# Nanobody substitutions against a bacterial PD-(D/E)XK nuclease domain-containing protein

The target was a PD-(D/E)XK nuclease domain-containing protein from bacteria.

Target sequence, possibly a single domain of it: MDVKAEELTNLGRSDLVIDFDERIYLFEIKVDKSAIDAINQIKEKKYYEKYKGKEIYIIGINIDSEKRNIDDYIIEKI

Starting nanobody, numbered sequentially rather than by an antibody scheme: DVQLQASGGGSVQAGGSLRLSCVASQNEPFLVAAGWYRQVPGSQRERVALIIVLLTDYAGSVEGRFTISRDNAKNSIYLQMNNLKPEDSAVYYCRAHFGRDYWGQGTQVTVSS

Predicted complex (target, then binder):
Amino acid sequence: MDVKAEELTNLGRSDLVIDFDERIYLFEIKVDKSAIDAINQIKEKKYYEKYKGKEIYIIGINIDSEKRNIDDYIIEKI
Amino acid sequence: DVQLQASGGGSVQAGGSLRLSCVASQNEPFLVAAGWYRQVPGSQRERVALIIVLLTDYAGSVEGRFTISRDNAKNSIYLQMNNLKPEDSAVYYCRAHFGRDYWGQGTQVTVSS
Repeated sequence: MDVKAEELTNLGRSDLVIDFDERIYLFEIKVDKSAIDAINQIKEKKYYEKYKGKEIYIIGINIDSEKRNIDDYIIEKI
Repeated sequence: DVQLQASGGGSVQAGGSLRLSCVASQNEPFLVAAGWYRQVPGSQRERVALIIVLLTDYAGSVEGRFTISRDNAKNSIYLQMNNLKPEDSAVYYCRAHFGRDYWGQGTQVTVSS
């Protein structure tokens, strides 16, 4: 199943949590900003605290609104 | 250490198809993020396909023609390339991001008119 990052922003969502194969993948999506901004927001708000004890990846994604695709992304393991 | 081996390149006529494969020497390097990049001599590498968990992204020039896929049981990712154009000629590299960045050696794709 393919999910395009642009579709999430079109639905008004900037965040997504996927629980897959006993891992948590927590996304924050920005438009015309930076993947760093997305990661910093995740860390500041500590969106992952309720999943403590699981293997957690946080993913910051920035969308380029002109190209309508991912400009930059950052992945960190917590 | 993780090694990525890209294969499946070759010469085809425009309109043809190729399927690239990238196999990892150890398990799990493709679990989080993986992608295909291409480079023409004298230019920077450009990302053509990316998969992050369940999320996919494609360069506009290949959307609808190329499909990235992942088979975790085989520690592999693939790039199905359909309706190839001369502009798609490049060295194609696979990439994995799992704690560190890993790059394959590249496989040449040449599309003739």

All structures and binding effects described here were computed, not measured.

## CDR2 and the target's hydrophobic strands

The first design, p.Val53Ile/p.Asp57Tyr, had worse predicted affinity than the start. Binder Val53 had rested against target Ile18, Tyr25 and Phe27, while binder Asp57 lay against target Asn69 and Ile70 and hydrogen-bonded to the latter's backbone. The variant could not be placed reliably. Crowding or loss of that hydrogen bond may have contributed, and the start remained the running best.

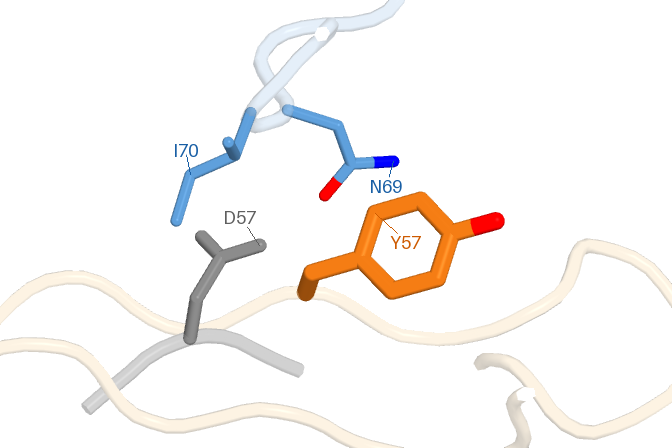
The p.Asp57Tyr substitution, with the old side chain in gray, the new one in orange, and target Asn69 and Ile70 in blue. Here and below, any dashes link polar atoms that lie close in one sampled model; only those that persist from model to model count as bonds in the text.

In the p.Leu55Ile variant, the modelled interaction was about as strong as before. Isoleucine kept leucine's contacts with target Leu8 and Phe27 but exchanged target Val3 for Ala5. This nonpolar patch seemed to accept either isomer, and the substitution was not kept.

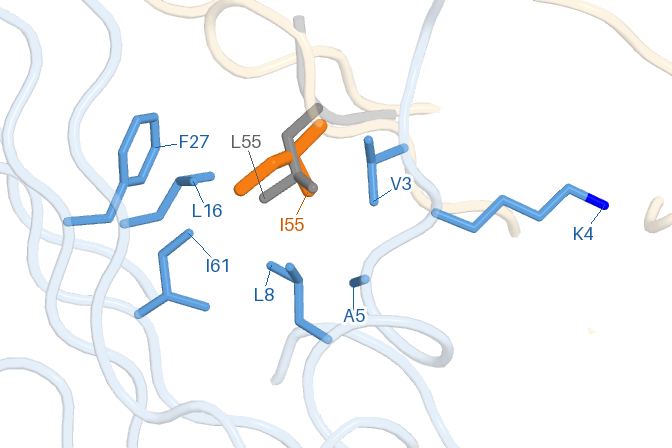
The p.Leu55Ile site among target residues including Val3, Ala5, Leu8 and Phe27.

For p.Val53Ala/p.Leu55Pro, the computed verdict was less stable binding, so the pair was dropped. Both original side chains had touched target Phe27, and the variant had no dependable binding geometry. Alanine offers less hydrophobic surface and proline restricts the backbone, so either could have unsettled the loop.

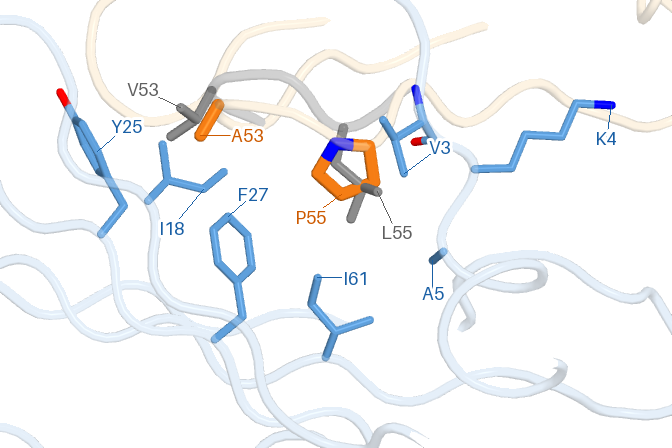
The p.Val53Ala/p.Leu55Pro variant laid onto the earlier pose, near target Val3, Ile18, Tyr25 and Phe27.

Against the running best, p.Val32Ala lost on predicted affinity and was discarded. This CDR1 valine had sat against target Tyr57 and Ile75. No trustworthy complex emerged with alanine, but as a lone substitution it suggested that this spot needed more nonpolar surface than a methyl group supplies.

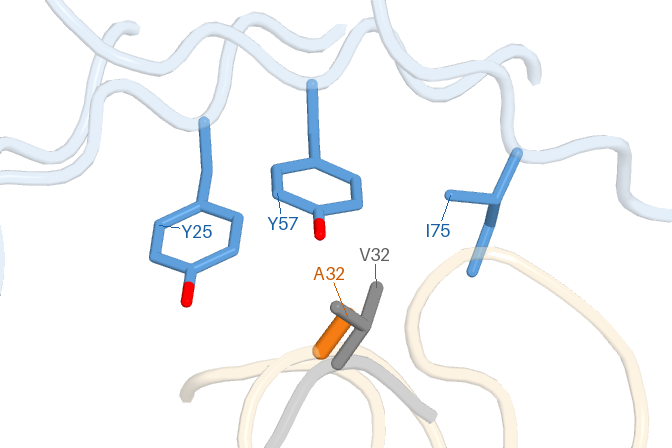
The p.Val32Ala site beside target Tyr25, Tyr57 and Ile75.

Next came p.Leu55Ile/p.Phe98Asn, and predicted affinity improved. Binder Ile55 again met target Ala5, Leu8 and Phe27. In CDR3, Phe98 had leaned on target Tyr57, which asparagine only grazed, and binder Leu31 gained contact with target Arg23. Since p.Leu55Ile alone had been neutral, the gain pointed to p.Phe98Asn, by itself or in combination. Removing the ring perhaps let the loops settle better. Both substitutions entered the running best.

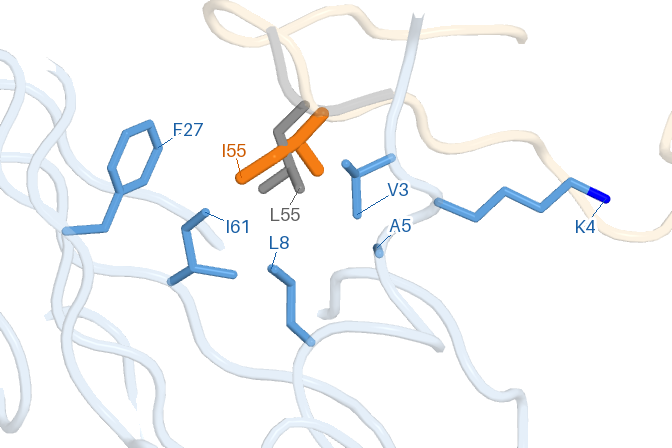
The p.Leu55Ile substitution near target Ala5, Leu8, Phe27 and Ile61.

With p.Ile52Tyr/p.Leu54Pro, the modelled interaction was greatly weakened. Binder Ile52 had contacted target Phe27 and Tyr73, and binder Leu54 had formed a backbone-to-backbone hydrogen bond with target Val3. Tyrosine may have been too bulky, and proline lacks the amide hydrogen used in backbone pairing. Without a reliable pose, both ideas stayed tentative. Neither substitution was kept.

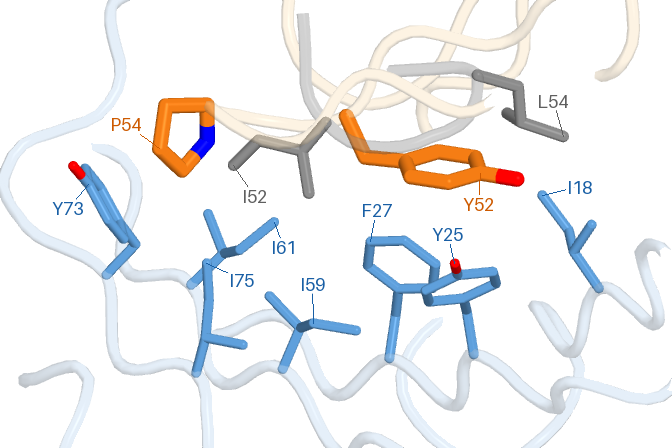
The p.Ile52Tyr/p.Leu54Pro sites facing target Ile18, Phe27, Ile59 and Tyr73.

The p.Val53Glu/p.Leu54Phe/p.Ile55Val design was predicted to destabilize binding and was set aside. The original residues had covered a largely hydrophobic surface including target Leu8, Ile18, Tyr25 and Phe27. Burying a charged glutamate there would probably be costly, although the variant's placement was uncertain and no single substitution could be blamed.

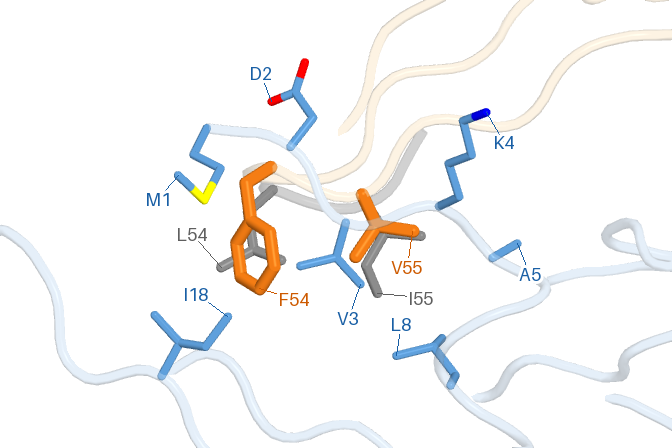
The p.Leu54Phe/p.Ile55Val substitutions laid onto the earlier pose, near target Val3, Ala5, Leu8 and Ile18.

## Around target Tyr57 and Tyr73

Compared with the running best, p.Gly99Thr won on predicted affinity and was carried forward. The CDR3 glycine had made no steady contact, and threonine only brushed target Tyr57 and Lys77. Elsewhere, binder Glu28 gained a salt bridge to target Arg23, while target Tyr73 gained packing from binder Ala33 and a hydrogen bond from binder His97. Replacing a flexible glycine may have helped position these other residues.

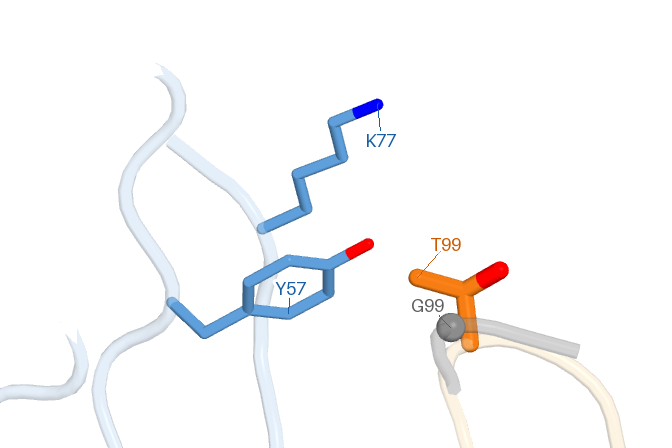
The p.Gly99Thr site with target Tyr57 and Lys77.

Then came p.Phe30Asp/p.Ile52Leu/p.His97Asn, for which computed affinity improved. In CDR1, Phe30 had lacked a steady partner, whereas Asp30 touched and hydrogen-bonded to target Tyr57. Binder Leu52 retained target Phe27 and Tyr73 and also reached Ile59, Ile61 and Ile75, a natural setting for an aliphatic side chain. Binder Asn97 preserved the hydrogen bond to target Tyr73, while binder Glu28 and Leu31 let go of target Arg23. The credit could not be divided, and all three substitutions were kept.

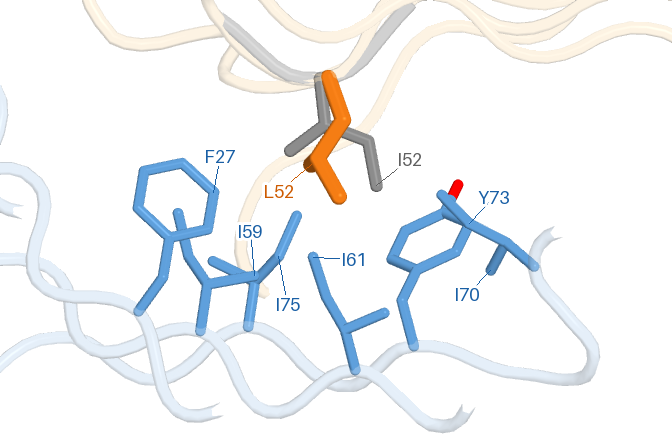
The p.Ile52Leu substitution among target Phe27, Ile59, Ile61, Tyr73 and Ile75.

In the p.Val32Ser/p.Ile55Val variant, the predicted interaction was weakened. Binder Ser32 hydrogen-bonded to target Tyr25 but gave up valine's contacts with target Tyr57 and Ile75, and binder Asp30 also lost hold of Tyr57. Binder Val55 kept the same partners with a smaller side chain. The new polar bond apparently did not repay the lost contacts, and the pair was dropped.

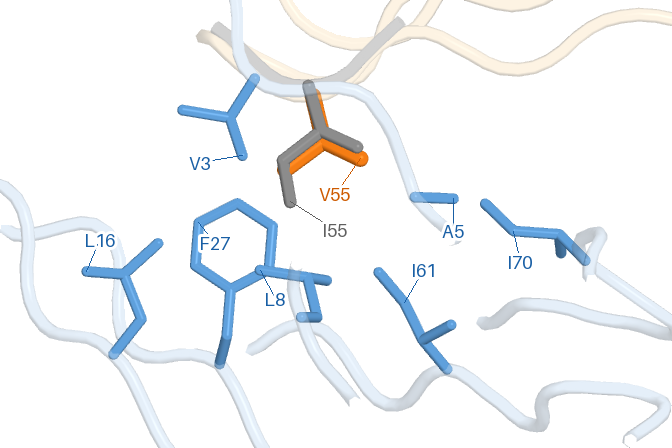
The p.Ile55Val substitution near target Ala5, Leu8 and Phe27.

## The flanks of CDR2 and neighboring loops

The computed verdict on p.Tyr58Trp/p.Ala59Gly was strongly destabilizing for binding, so neither was retained. Both original CDR2 residues had only skimmed target Asn69, and the variant could not be positioned with confidence. Such light contacts did not explain so large a loss, though a disturbed loop conformation was possible.

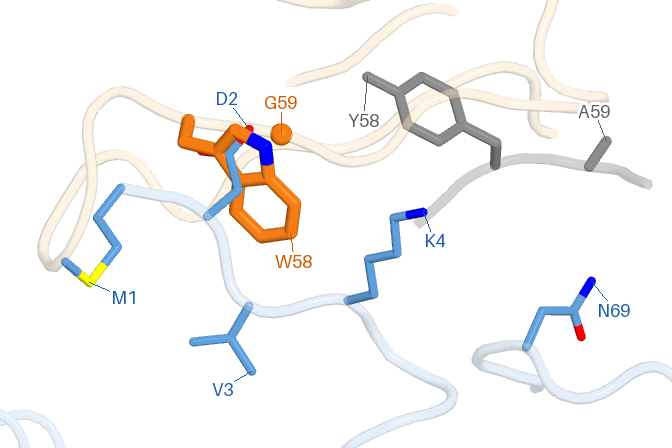
The p.Tyr58Trp/p.Ala59Gly variant laid onto the earlier pose, with target Met1 through Lys4 and Asn69.

Against the running best, p.Leu50His/p.Leu52Trp lost heavily on predicted affinity and was rejected. Binder His50 still touched target Tyr73, as leucine had. Binder Trp52 reached target Ile70 but lost Ile59 and Ile75, and the nanobody's framework Arg47 lost its hydrogen bond to the target Ile70 backbone. The large indole may have shifted the fit, or histidine may have been too polar for its site.

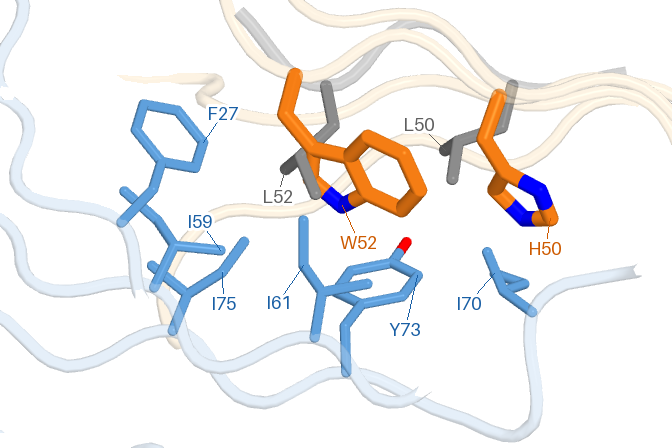
The p.Leu50His/p.Leu52Trp sites against target Phe27, Ile59, Ile61, Ile70, Tyr73 and Ile75.

With p.Leu50Arg/p.Thr56Ala, expected affinity worsened sharply, leaving the running best unchanged. Binder Leu50 had lain against target Tyr73, while binder Thr56 touched target Asp2 and paired with the backbone of target Val3 and Ala5. No convincing pose was found. Arginine put charge at a packing position, and alanine, though capable of the same backbone bonds, favors an extended strand less than threonine does. Either might have mattered.

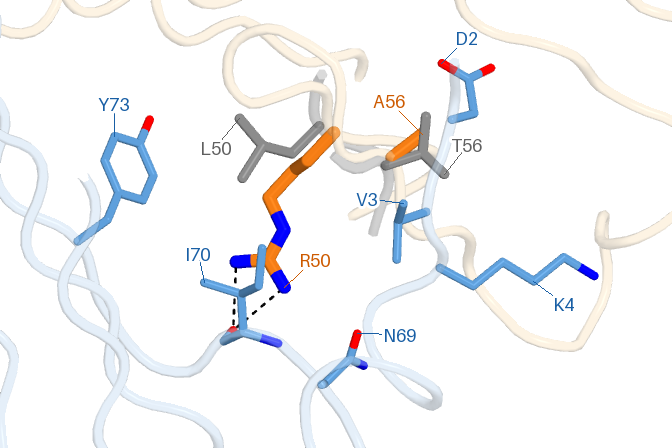
The p.Leu50Arg/p.Thr56Ala sites near target Asp2, Val3, Ile70 and Tyr73.

In the p.Val32Pro/p.Tyr58Phe variant, the modelled interaction was strengthened, making it the running best. Binder Pro32 held target Tyr25 and Ile75 but left Tyr57, and binder Asp30 gained contact with target Arg23 and a hydrogen bond to target Tyr25. Binder Phe58 stayed at the fringe of target Asn69. Proline may have shaped CDR1 while supplying more nonpolar surface than alanine or serine, but its effect was not isolated.

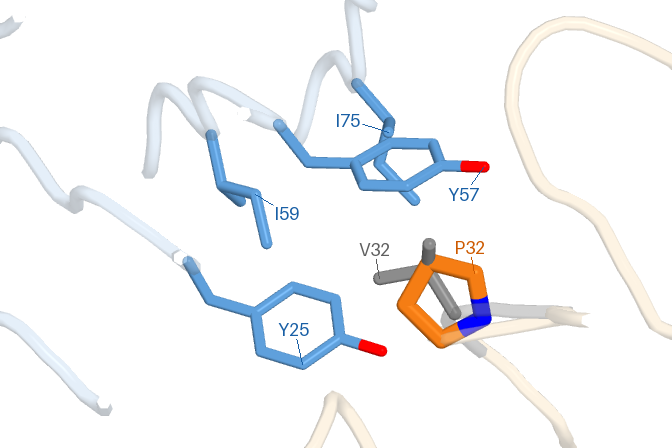
The p.Val32Pro substitution beside target Tyr25, Tyr57, Ile59 and Ile75.

The p.Ala34Val/p.Arg95Lys design was computed to stabilize binding, and both substitutions were adopted. Position 34 in CDR1 had no steady target contact with either residue. In CDR3, Arg95 had hydrogen-bonded to target Tyr73, which lysine scarcely reached, and binder Asp30 stopped packing against target Tyr25. The contacts did not account for this gain.

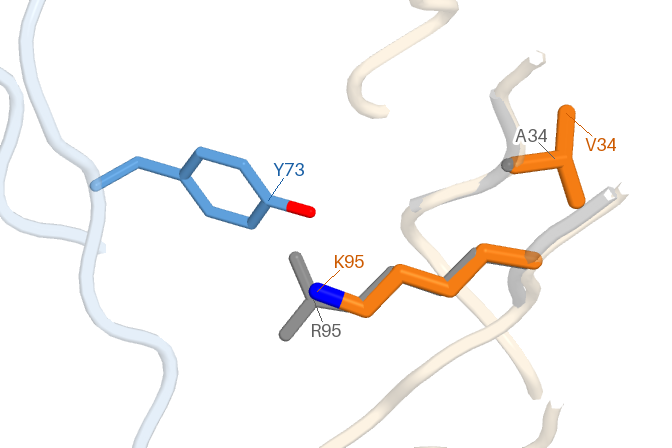
The p.Ala34Val/p.Arg95Lys sites with target Tyr73.

Next to the running best, p.Leu50Val/p.Asn98Ile fell far behind on predicted affinity and was discarded. Binder Val50 still met target Tyr73, and binder Ile98, like asparagine, was only marginally in touch with target Tyr57. However, binder Asp30, Ala33 and Leu52 lost their packing against target Tyr57, Tyr73 and Phe27, respectively. A shorter residue at 50 may have loosened the fit, or a hydrophobic one at 98 may have been unfavorable, as phenylalanine had seemed to be.

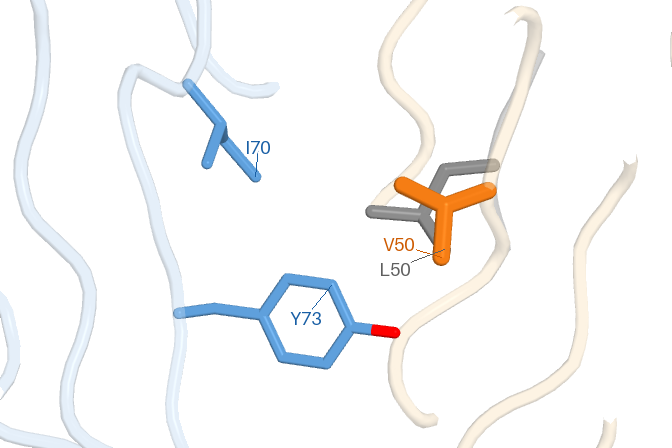
The p.Leu50Val substitution beside target Ile70 and Tyr73.

## The rim near target Arg23 and the N-terminus

For p.Glu28Leu/p.Pro29Ser, predicted affinity was roughly maintained. Neither CDR1 position had a steady contact in the running best, and Leu28 found none. Binder Ser29 added a backbone hydrogen bond with target Arg23, but binder Asp30 lost its hydrogen bond and packing with target Tyr57. These effects may have cancelled, and the pair was not adopted.

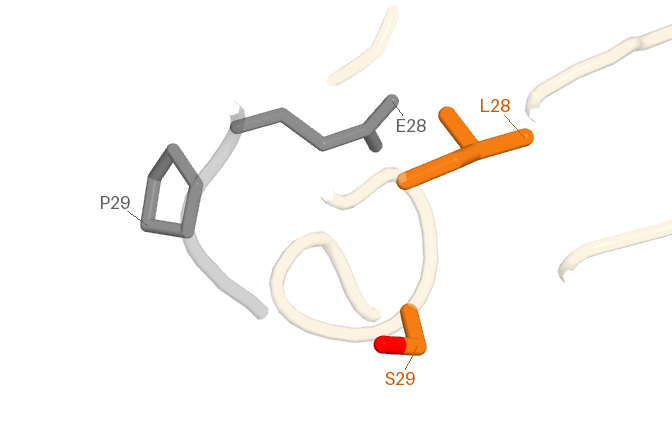
The p.Glu28Leu/p.Pro29Ser sites, with the old binder laid onto the new pose and no target residue close enough to draw.

In the p.Leu54Ala variant, the modelled interaction was essentially preserved. Alanine lost leucine's contact with target Ile18 but kept the backbone hydrogen bond to target Val3, suggesting that the main chain mattered more than the side chain here. The running best retained leucine.

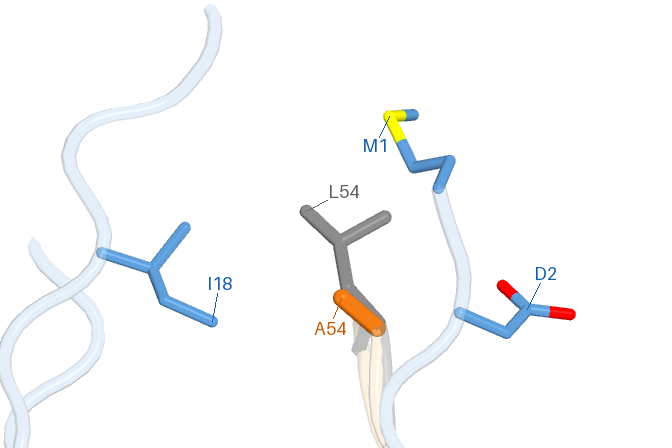
The p.Leu54Ala site with target Met1, Asp2 and Ile18.

## The interface as a whole

The best design overall was the one reached with p.Ala34Val/p.Arg95Lys, and its predicted binding was far better than that of the start. In full, it carried p.Phe30Asp/p.Val32Pro/p.Ala34Val/p.Ile52Leu/p.Leu55Ile/p.Tyr58Phe/p.Arg95Lys/p.His97Asn/p.Phe98Asn/p.Gly99Thr.

Its sequence: DVQLQASGGGSVQAGGSLRLSCVASQNEPDLPAVGWYRQVPGSQRERVALILVLITDFAGSVEGRFTISRDNAKNSIYLQMNNLKPEDSAVYYCKANNTRDYWGQGTQVTVSS

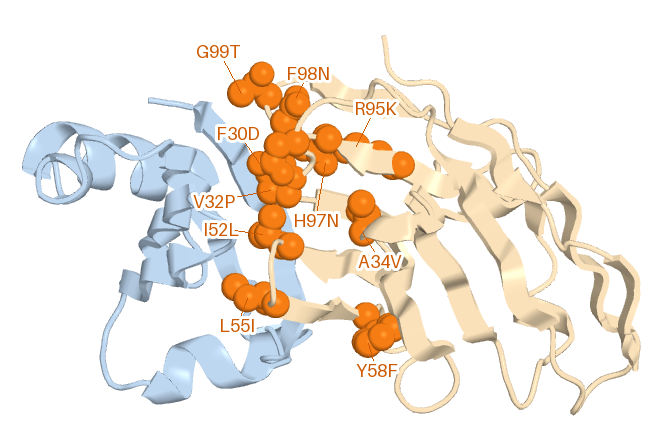
The whole final complex, with the target in pale blue, the binder in pale orange, and side chains that differ from the start as orange spheres.

The predictions favored a CDR2 with medium-sized aliphatic side chains. In the confidently modelled final complex, binder Leu50 covered target Tyr73, and binder Leu52 sat among target Phe27, Ile59, Ile61, Tyr73 and Ile75. Binder Val53 met target Ile18, Tyr25 and Phe27, while binder Ile55 met target Ala5, Leu8 and Phe27 at a position where leucine had served about equally well. Hydrogen bonds bordered this core, joining the backbone of binder residues 54 and 56 to the target's N-terminal segment, and binder Arg47 and Asp57 to the backbone of target Ile70.

In the other loops, the favored designs had a compact nonpolar residue at 32 against target Tyr25 and Ile75. They also used small polar residues: binder Asp30 for a salt bridge to target Arg23 and a hydrogen bond to target Tyr57, binder Asn97 for a hydrogen bond to target Tyr73, and Asn98 and Thr99 further along CDR3.

The clearest thing the predictions disfavored was shrinking binder residue 32 to alanine. Less certainly, because these substitutions came in combinations, they argued against replacing Leu50, large aromatics at 52, charge at 53, proline at 54 or 55, valine at 55, hydrophobic bulk at 98, and tryptophan at 58 together with glycine at 59.